Shaping a nanobody against a Nudix hydrolase domain

A glutamine projects from a helix in the middle of this binding site, with acidic residues and the edge of a strand nearby. The target is a Nudix hydrolase domain-containing protein, and the binder is a nanobody with binding loops CDR1, CDR2 and CDR3. All structures and binding effects here are computed, not measured.

Target sequence: MSEHRIRPLALCIFHHRGKILVNQFQDTEQEQRTLYRPLGGGIEFGERSADAIAREVQEELGLSIHGIRLLGTLESLFTHAGKPGHEIVQVYDATFDDARVYERNEIQGHESDGASFQAKWCDSTNFSPASPLVPEGLEDMLKSLSLLK

Starting nanobody: EVQLVESGGGVVQPGGSLRLSCAASGFTVRGSPMYWYRQAAGIERELIAAISGIGRLRYVDSVKGRFTISRDNSENTMYLQMNSLRAEDTGLYYCARLGLEEDPETGGLRVVISWGQGTLVTVSS

Predicted starting complex, target first:
Amino acid sequence: MSEHRIRPLALCIFHHRGKILVNQFQDTEQEQRTLYRPLGGGIEFGERSADAIAREVQEELGLSIHGIRLLGTLESLFTHAGKPGHEIVQVYDATFDDARVYERNEIQGHESDGASFQAKWCDSTNFSPASPLVPEGLEDMLKSLSLLK
Amino acid sequence: EVQLVESGGGVVQPGGSLRLSCAASGFTVRGSPMYWYRQAAGIERELIAAISGIGRLRYVDSVKGRFTISRDNSENTMYLQMNSLRAEDTGLYYCARLGLEEDPETGGLRVVISWGQGTLVTVSS
């Protein structure tokens, strides 16, 4: 058997007036499409998922946050680059300490490899099968909680 | 009270080496994610190295292969070994610890970053 592993992931939802903060990237597979994903990353061995949220947000944005709370858990089964993927996703929300962050159209961040990205505020009109919010099930979860219009 | 005290900075010639120390109190460095930042004059602090709670190491490209982060749990101290120093490495070096505290007003958690006061590294010929 190959080295299939279940990946624990923690994502943080920043929300404001029905919009959520997401990073955008291109899926370069055979079918070119845009993917939207909240900020966050893998939970390390021995790390609680709330601590992973704090770590990822500090490393990616360098912004202070409060009100970190668990919204729910998603299971995500998918195929990427011809390989099966399996994630258990702890979904949190939180609030930026500096309210001026909510006035910005884009928020600059940095990946762990140093690459820059621009996170943007999006609502459901930005998401479609051609440009989905990932992981699967997240959009429905956030709509059910009235955090995404 | 969380306290971080950096030491080991100084003046060194290009190509030289320094070892910075970050002595911690009020928490255990074992299992705590910790960071080294540096700040050149007129520039915002930049993350340069990280050690996760499980010991995973990360470095920015400008220091990879030259700097090594480590910790000594028995001394409750984190280190930064800096080799092959260059003029552009000049700056204040800070260690940092990231923690979570309960916020009694909201019932959620908030991020608290503890910083040291910094130790100056000057690389000049």

Numbering is sequential along each chain and follows no antibody scheme. That glutamine, target Q58, forms a hydrogen bond with binder Y37. CDR3 covers the helix around target A54 and pairs with the strand from I65 to I68, while CDR2 meets a target loop at E44. Each mutant is made from, and compared with, the working design, the best so far.

1. What does I to S at position 113, in CDR3, do? Result: a predicted loss. Binder I113 only grazes target Q58, yet with serine the nanobody cannot be placed reliably. So light a contact does not explain the loss, and isoleucine stays.

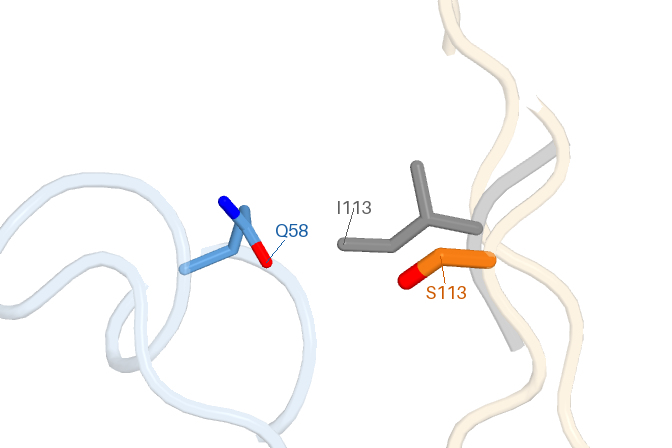
I to S at position 113 near target Q58, with the old side chain gray, the new one orange and the target's residues blue. In every panel, a dashed line is a polar contact in that particular model; some don't hold up in repeat predictions, and the text doesn't count them.

2. How does L to H at position 109, also in CDR3, fare? Result: the mutant shows a predicted loss. Binder L109 makes backbone hydrogen bonds with target G67 and I68 and rests against I68. No dependable pose emerges with histidine, whose polar ring may suit this greasy contact less well.

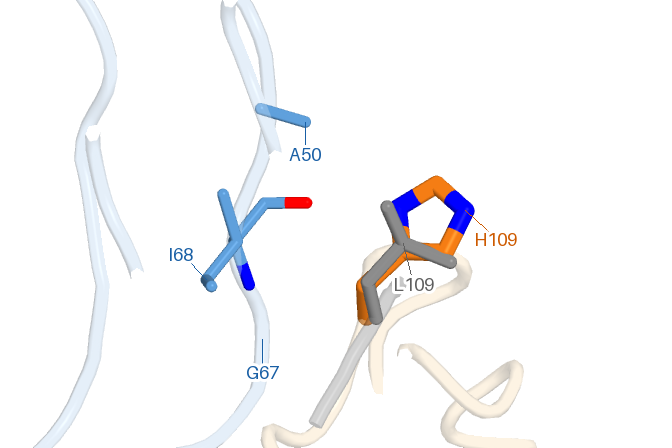
L to H at position 109, with target A50, G67 and I68.

3. What about G to S at position 108, next door? Result: a predicted gain, and S108 joins the working design. Glycine only brushes target G67 and I68, whereas serine sits against G67. The added contact may help, as may a less flexible backbone beside the paired strand.

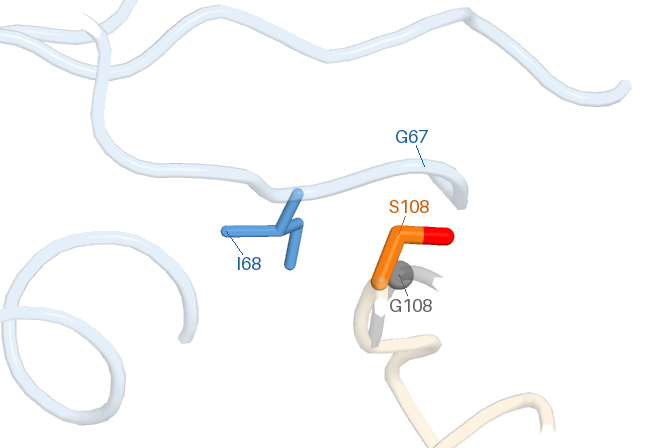
G to S at position 108, beside target G67 and I68.

4. What follows from combining R to K at position 56 with L to S at position 109? Result: a large predicted loss, so neither is kept. Binder R56, in CDR2, forms a salt bridge with target E44, and L109 lies against target I68. Lysine keeps the charge while serine gives up nonpolar bulk, but the mutant's pose is uncertain and the effects cannot be separated here.

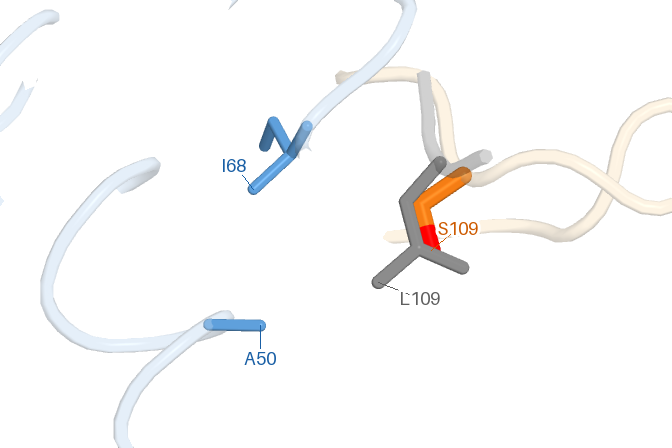
L to S at position 109, with target A50 and I68.

5. Does R to K at position 58, in CDR2, make a difference? Result: essentially no predicted change, and arginine stays. Both side chains form a salt bridge with target E59 and touch target S112, which may explain the tie. Lysine avoids arginine's close approach to the positive target R55, without evident benefit.

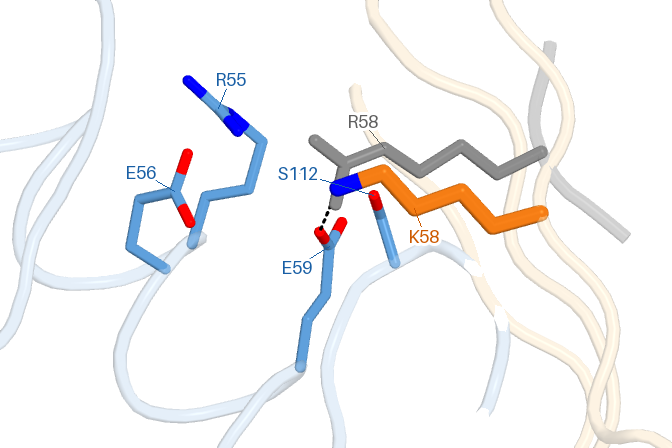
R to K at position 58, among target R55, E56, E59 and S112.

6. What happens with I to G at position 54, in CDR2? Result: predicted binding stays about level, and isoleucine remains. Binder I54 leans on target E44 and F45, which glycine hardly reaches. Meanwhile binder R58 trades its salt bridge with target E59 for a hydrogen bond to that residue's backbone and no longer sits near target R55. These shifts may offset one another.

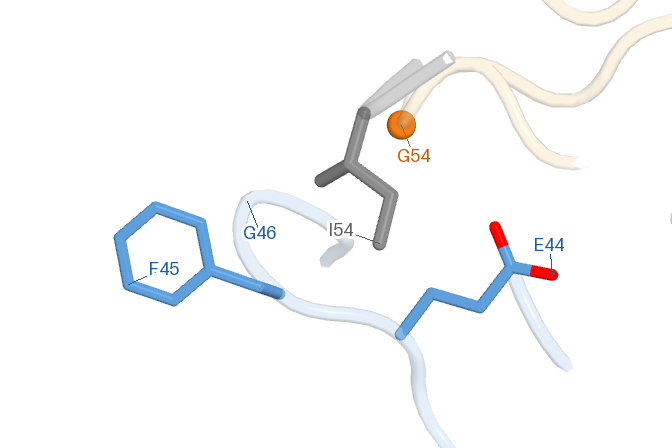
I to G at position 54, facing target E44, F45 and G46.

7. How does L to V at position 109 compare? Result: the predicted loss is large, and leucine stays. Leucine's backbone pairs with target G67 and I68, but the valine mutant finds no reliable placement. Being nonpolar is apparently not enough: valine is shorter and branches next to the backbone, which may spoil the fit against I68.

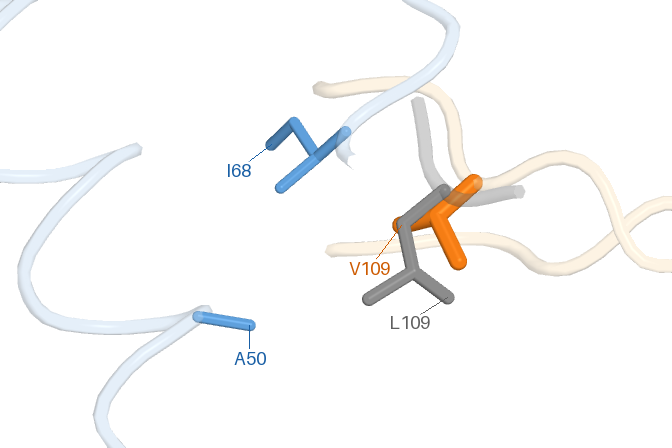
L to V at position 109, near target A50 and I68.

8. What do I to M at position 54 and V to A at position 111 do together? Result: a large predicted gain, and both enter the working design. Methionine keeps isoleucine's contact with target F45 but leaves the charged E44. In CDR3, alanine retains valine's contact with target A54 and its backbone hydrogen bond to I65, but loses the packing against I65. Binder L100 also loses touch with A54. These reduced contacts do not explain the gain, and neither substitution can be credited alone.

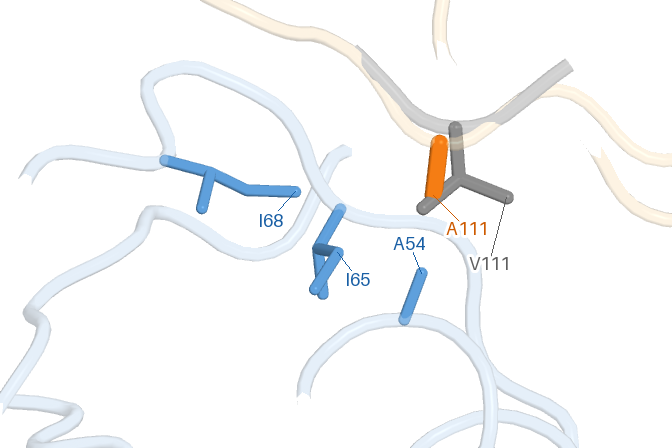
V to A at position 111, with target A54, I65 and I68.

9. And L to F at position 109 with A to K at position 111? Result: this pair brings a large predicted loss and is dropped. Both original residues pair with the target strand through their backbones, and the mutant has no trustworthy pose. A long, charged lysine may fit poorly beside target A54, though its effect is not isolated.

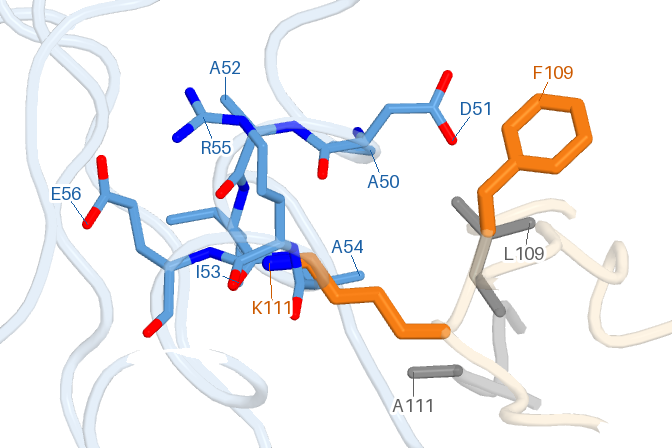
L to F at position 109 and A to K at position 111, laid onto the earlier design's pose beside target residues A50 to E56.

10. What if L to F at position 109 comes with S to T at position 52? Result: no appreciable predicted change, so neither is adopted. Phenylalanine preserves the backbone hydrogen bonds to target G67 and I68 and adds packing against A50 and I68. In CDR2, threonine replaces serine's hydrogen bond to target E44 with simple contact. Both may be tolerated, or their effects may cancel.

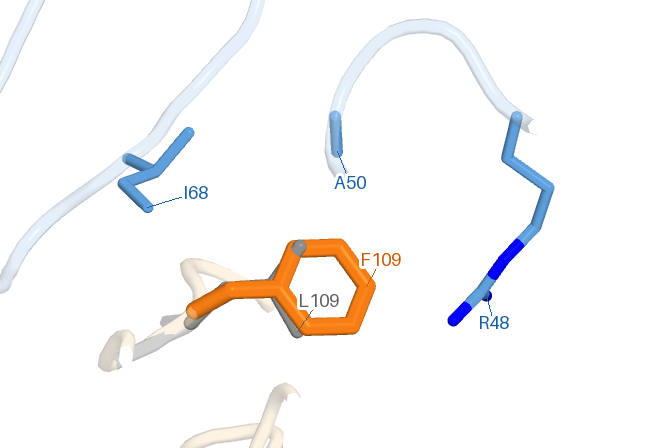
L to F at position 109, with target R48, A50 and I68.

11. What is the effect of R to G at position 58? Result: a large predicted loss, and arginine is retained. In the working design it rests on target S112, while glycine holds no lasting contact. Since lysine served about as well earlier, a long, positive side chain probably suits this largely acidic region.

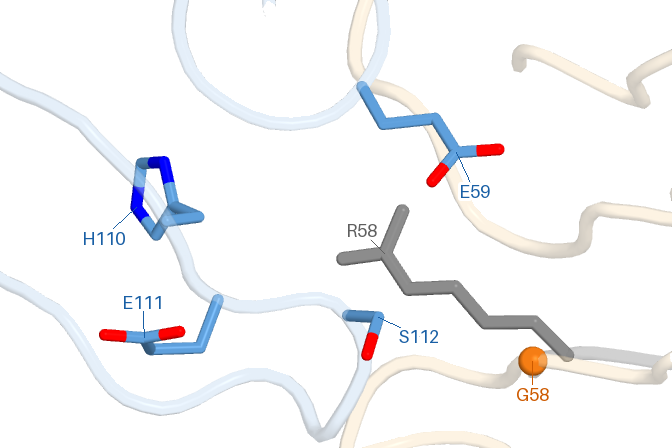
R to G at position 58, near target E59, H110, E111 and S112.

12. How does Y to R at position 35 fare alongside L to F at position 109? Result: the mutant suffers a large predicted loss and is set aside. Binder Y35, in CDR1, lies against target Q58 and E59 and hydrogen-bonds to E59. Arginine offers only a salt bridge to E59, and binder L47 loses its contact there. F109 keeps the strand pairing and touches target A50. Lost packing on the helix is a plausible cause, although neither substitution is tested alone.

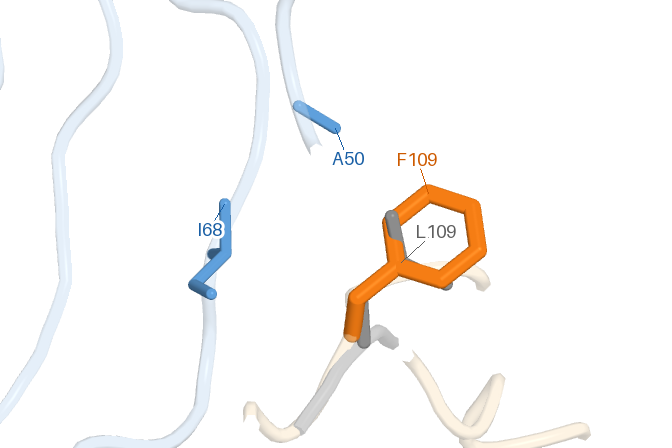
L to F at position 109, beside target A50 and I68.

13. What does L to P at position 98, in CDR3, bring? Result: a large predicted loss, so leucine stays. It spans target A54, R55 and Q58 on the helix, whereas the proline mutant cannot be positioned with confidence. Proline probably covers less of that surface and may distort the loop.

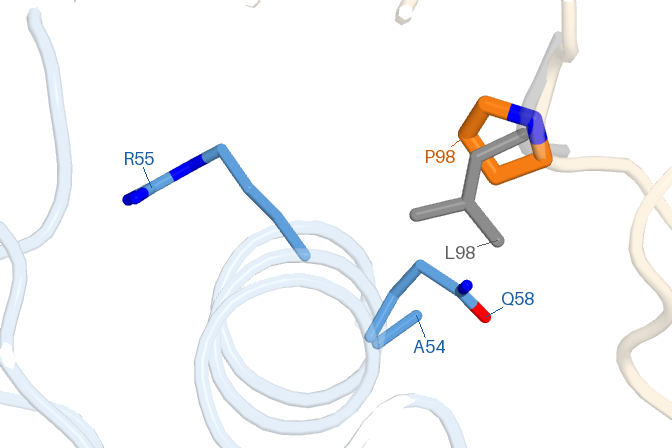
L to P at position 98, laid onto the earlier design's pose with target A54, R55 and Q58.

14. What about Y to F at position 35? Result: predicted binding is about unchanged, and tyrosine remains. Phenylalanine loses the hydrogen bond to target E59 but still covers Q58 and E59, and binder P33 gains contact with target R55. The ring seems to matter more than its hydroxyl.

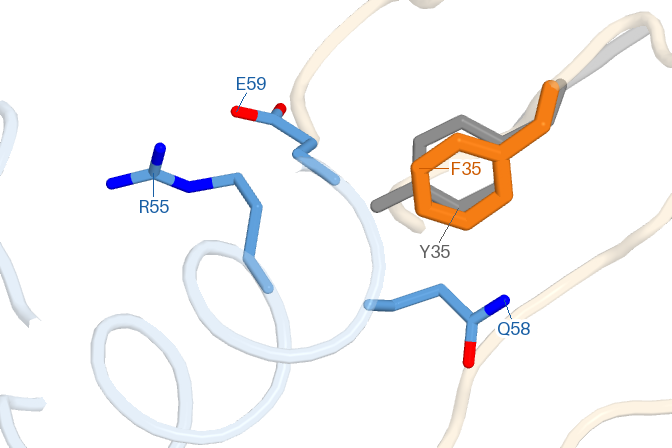
Y to F at position 35, facing target R55, Q58 and E59.

15. What does R to K at position 56 do alone? Result: neither a predicted gain nor a loss, so arginine stays. By now binder R56 only skims target E44, as does lysine, and the mutant loses binder S52's hydrogen bond to E44 at no evident cost. This points to S109 as the likelier problem in mutant 4, though the working design has since changed.

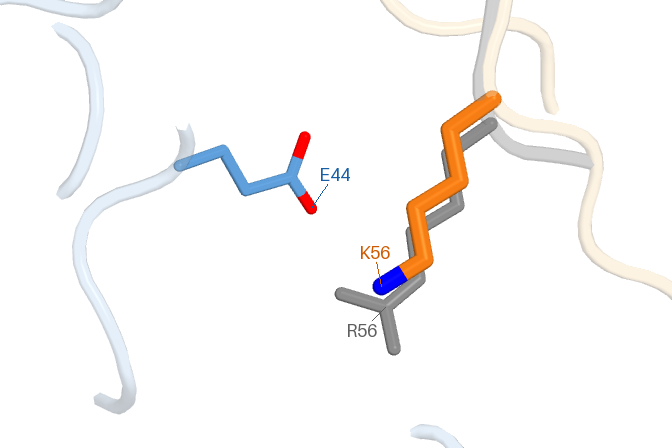
R to K at position 56, next to target E44.

16. How does A to G at position 111 turn out? Result: a predicted loss, and glycine is not kept. The backbone hydrogen bond to target I65 survives, but the contact with target A54 disappears. This position appears to benefit from a side chain that touches the helix.

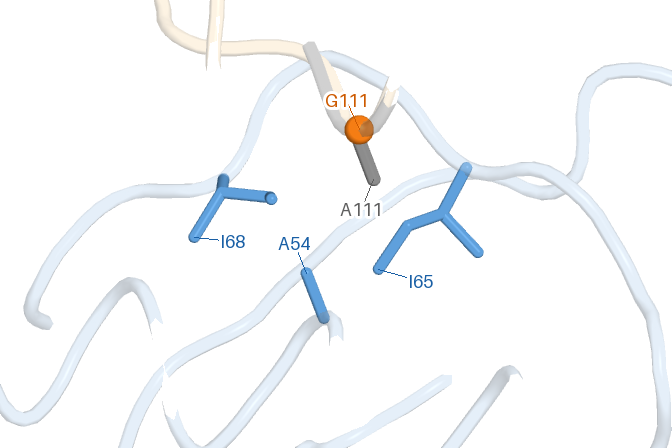
A to G at position 111, with target A54, I65 and I68.

17. And A to L at position 111? Result: leucine gives a predicted gain and joins the working design. It keeps the backbone hydrogen bond and the contact with target A54, and also reaches target V57 and I65, probably filling the nonpolar space between helix and strand. Elsewhere, binder R58 leaves target S112 and gains a salt bridge with E44, binder V60 meets target D113 and G114, and binder S52 loses its hydrogen bond to E44.

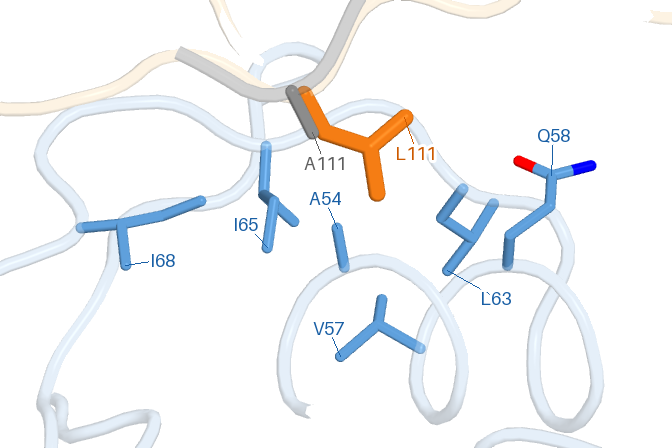
A to L at position 111, among target A54, V57, Q58, L63, I65 and I68.

The best design overall is mutant 17, which differs from the start by I to M at position 54, G to S at position 108 and V to L at position 111. Its predicted gain over the start is large, and its interface is modelled with confidence.

Final nanobody: EVQLVESGGGVVQPGGSLRLSCAASGFTVRGSPMYWYRQAAGIERELIAAISGMGRLRYVDSVKGRFTISRDNSENTMYLQMNSLRAEDTGLYYCARLGLEEDPETGSLRLVISWGQGTLVTVSS

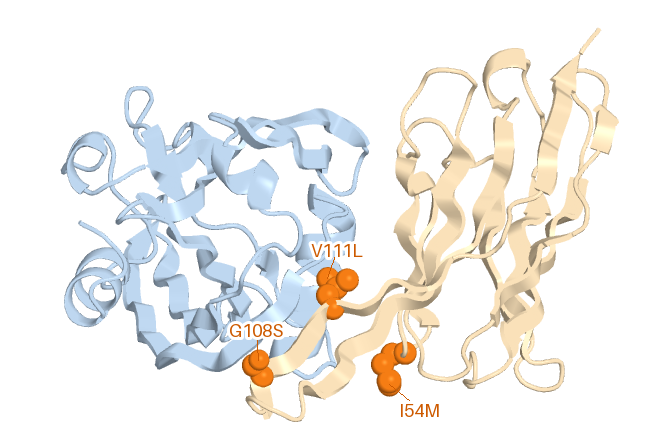
The whole final complex, with the target pale blue, the binder pale orange and the side chains that differ from the start as orange spheres.

What does this target want from a binder? The predictions favor a CDR3 that pairs its backbone with the target strand through positions 109 and 111 and lays nonpolar side chains against the target. Leucine suits both positions. At 109, phenylalanine appears tolerable in one pairing, and at 111 leucine beats alanine, which beats glycine. Serine is preferred to glycine at 108, and L98 and I113 are worth keeping beside target Q58.

Outside CDR3, the predictions favor an aromatic ring at binder position 35, over target Q58 and E59, and a long, positive side chain at binder position 58. Methionine at 54 sits against target F45 and G46, though its own contribution is unresolved. They disfavor histidine or valine at 109, glycine at 58 or 111, proline at 98 and serine at 113. Serine at 109, lysine at 111 and arginine at 35 also look unfavorable, but that evidence comes only from paired substitutions.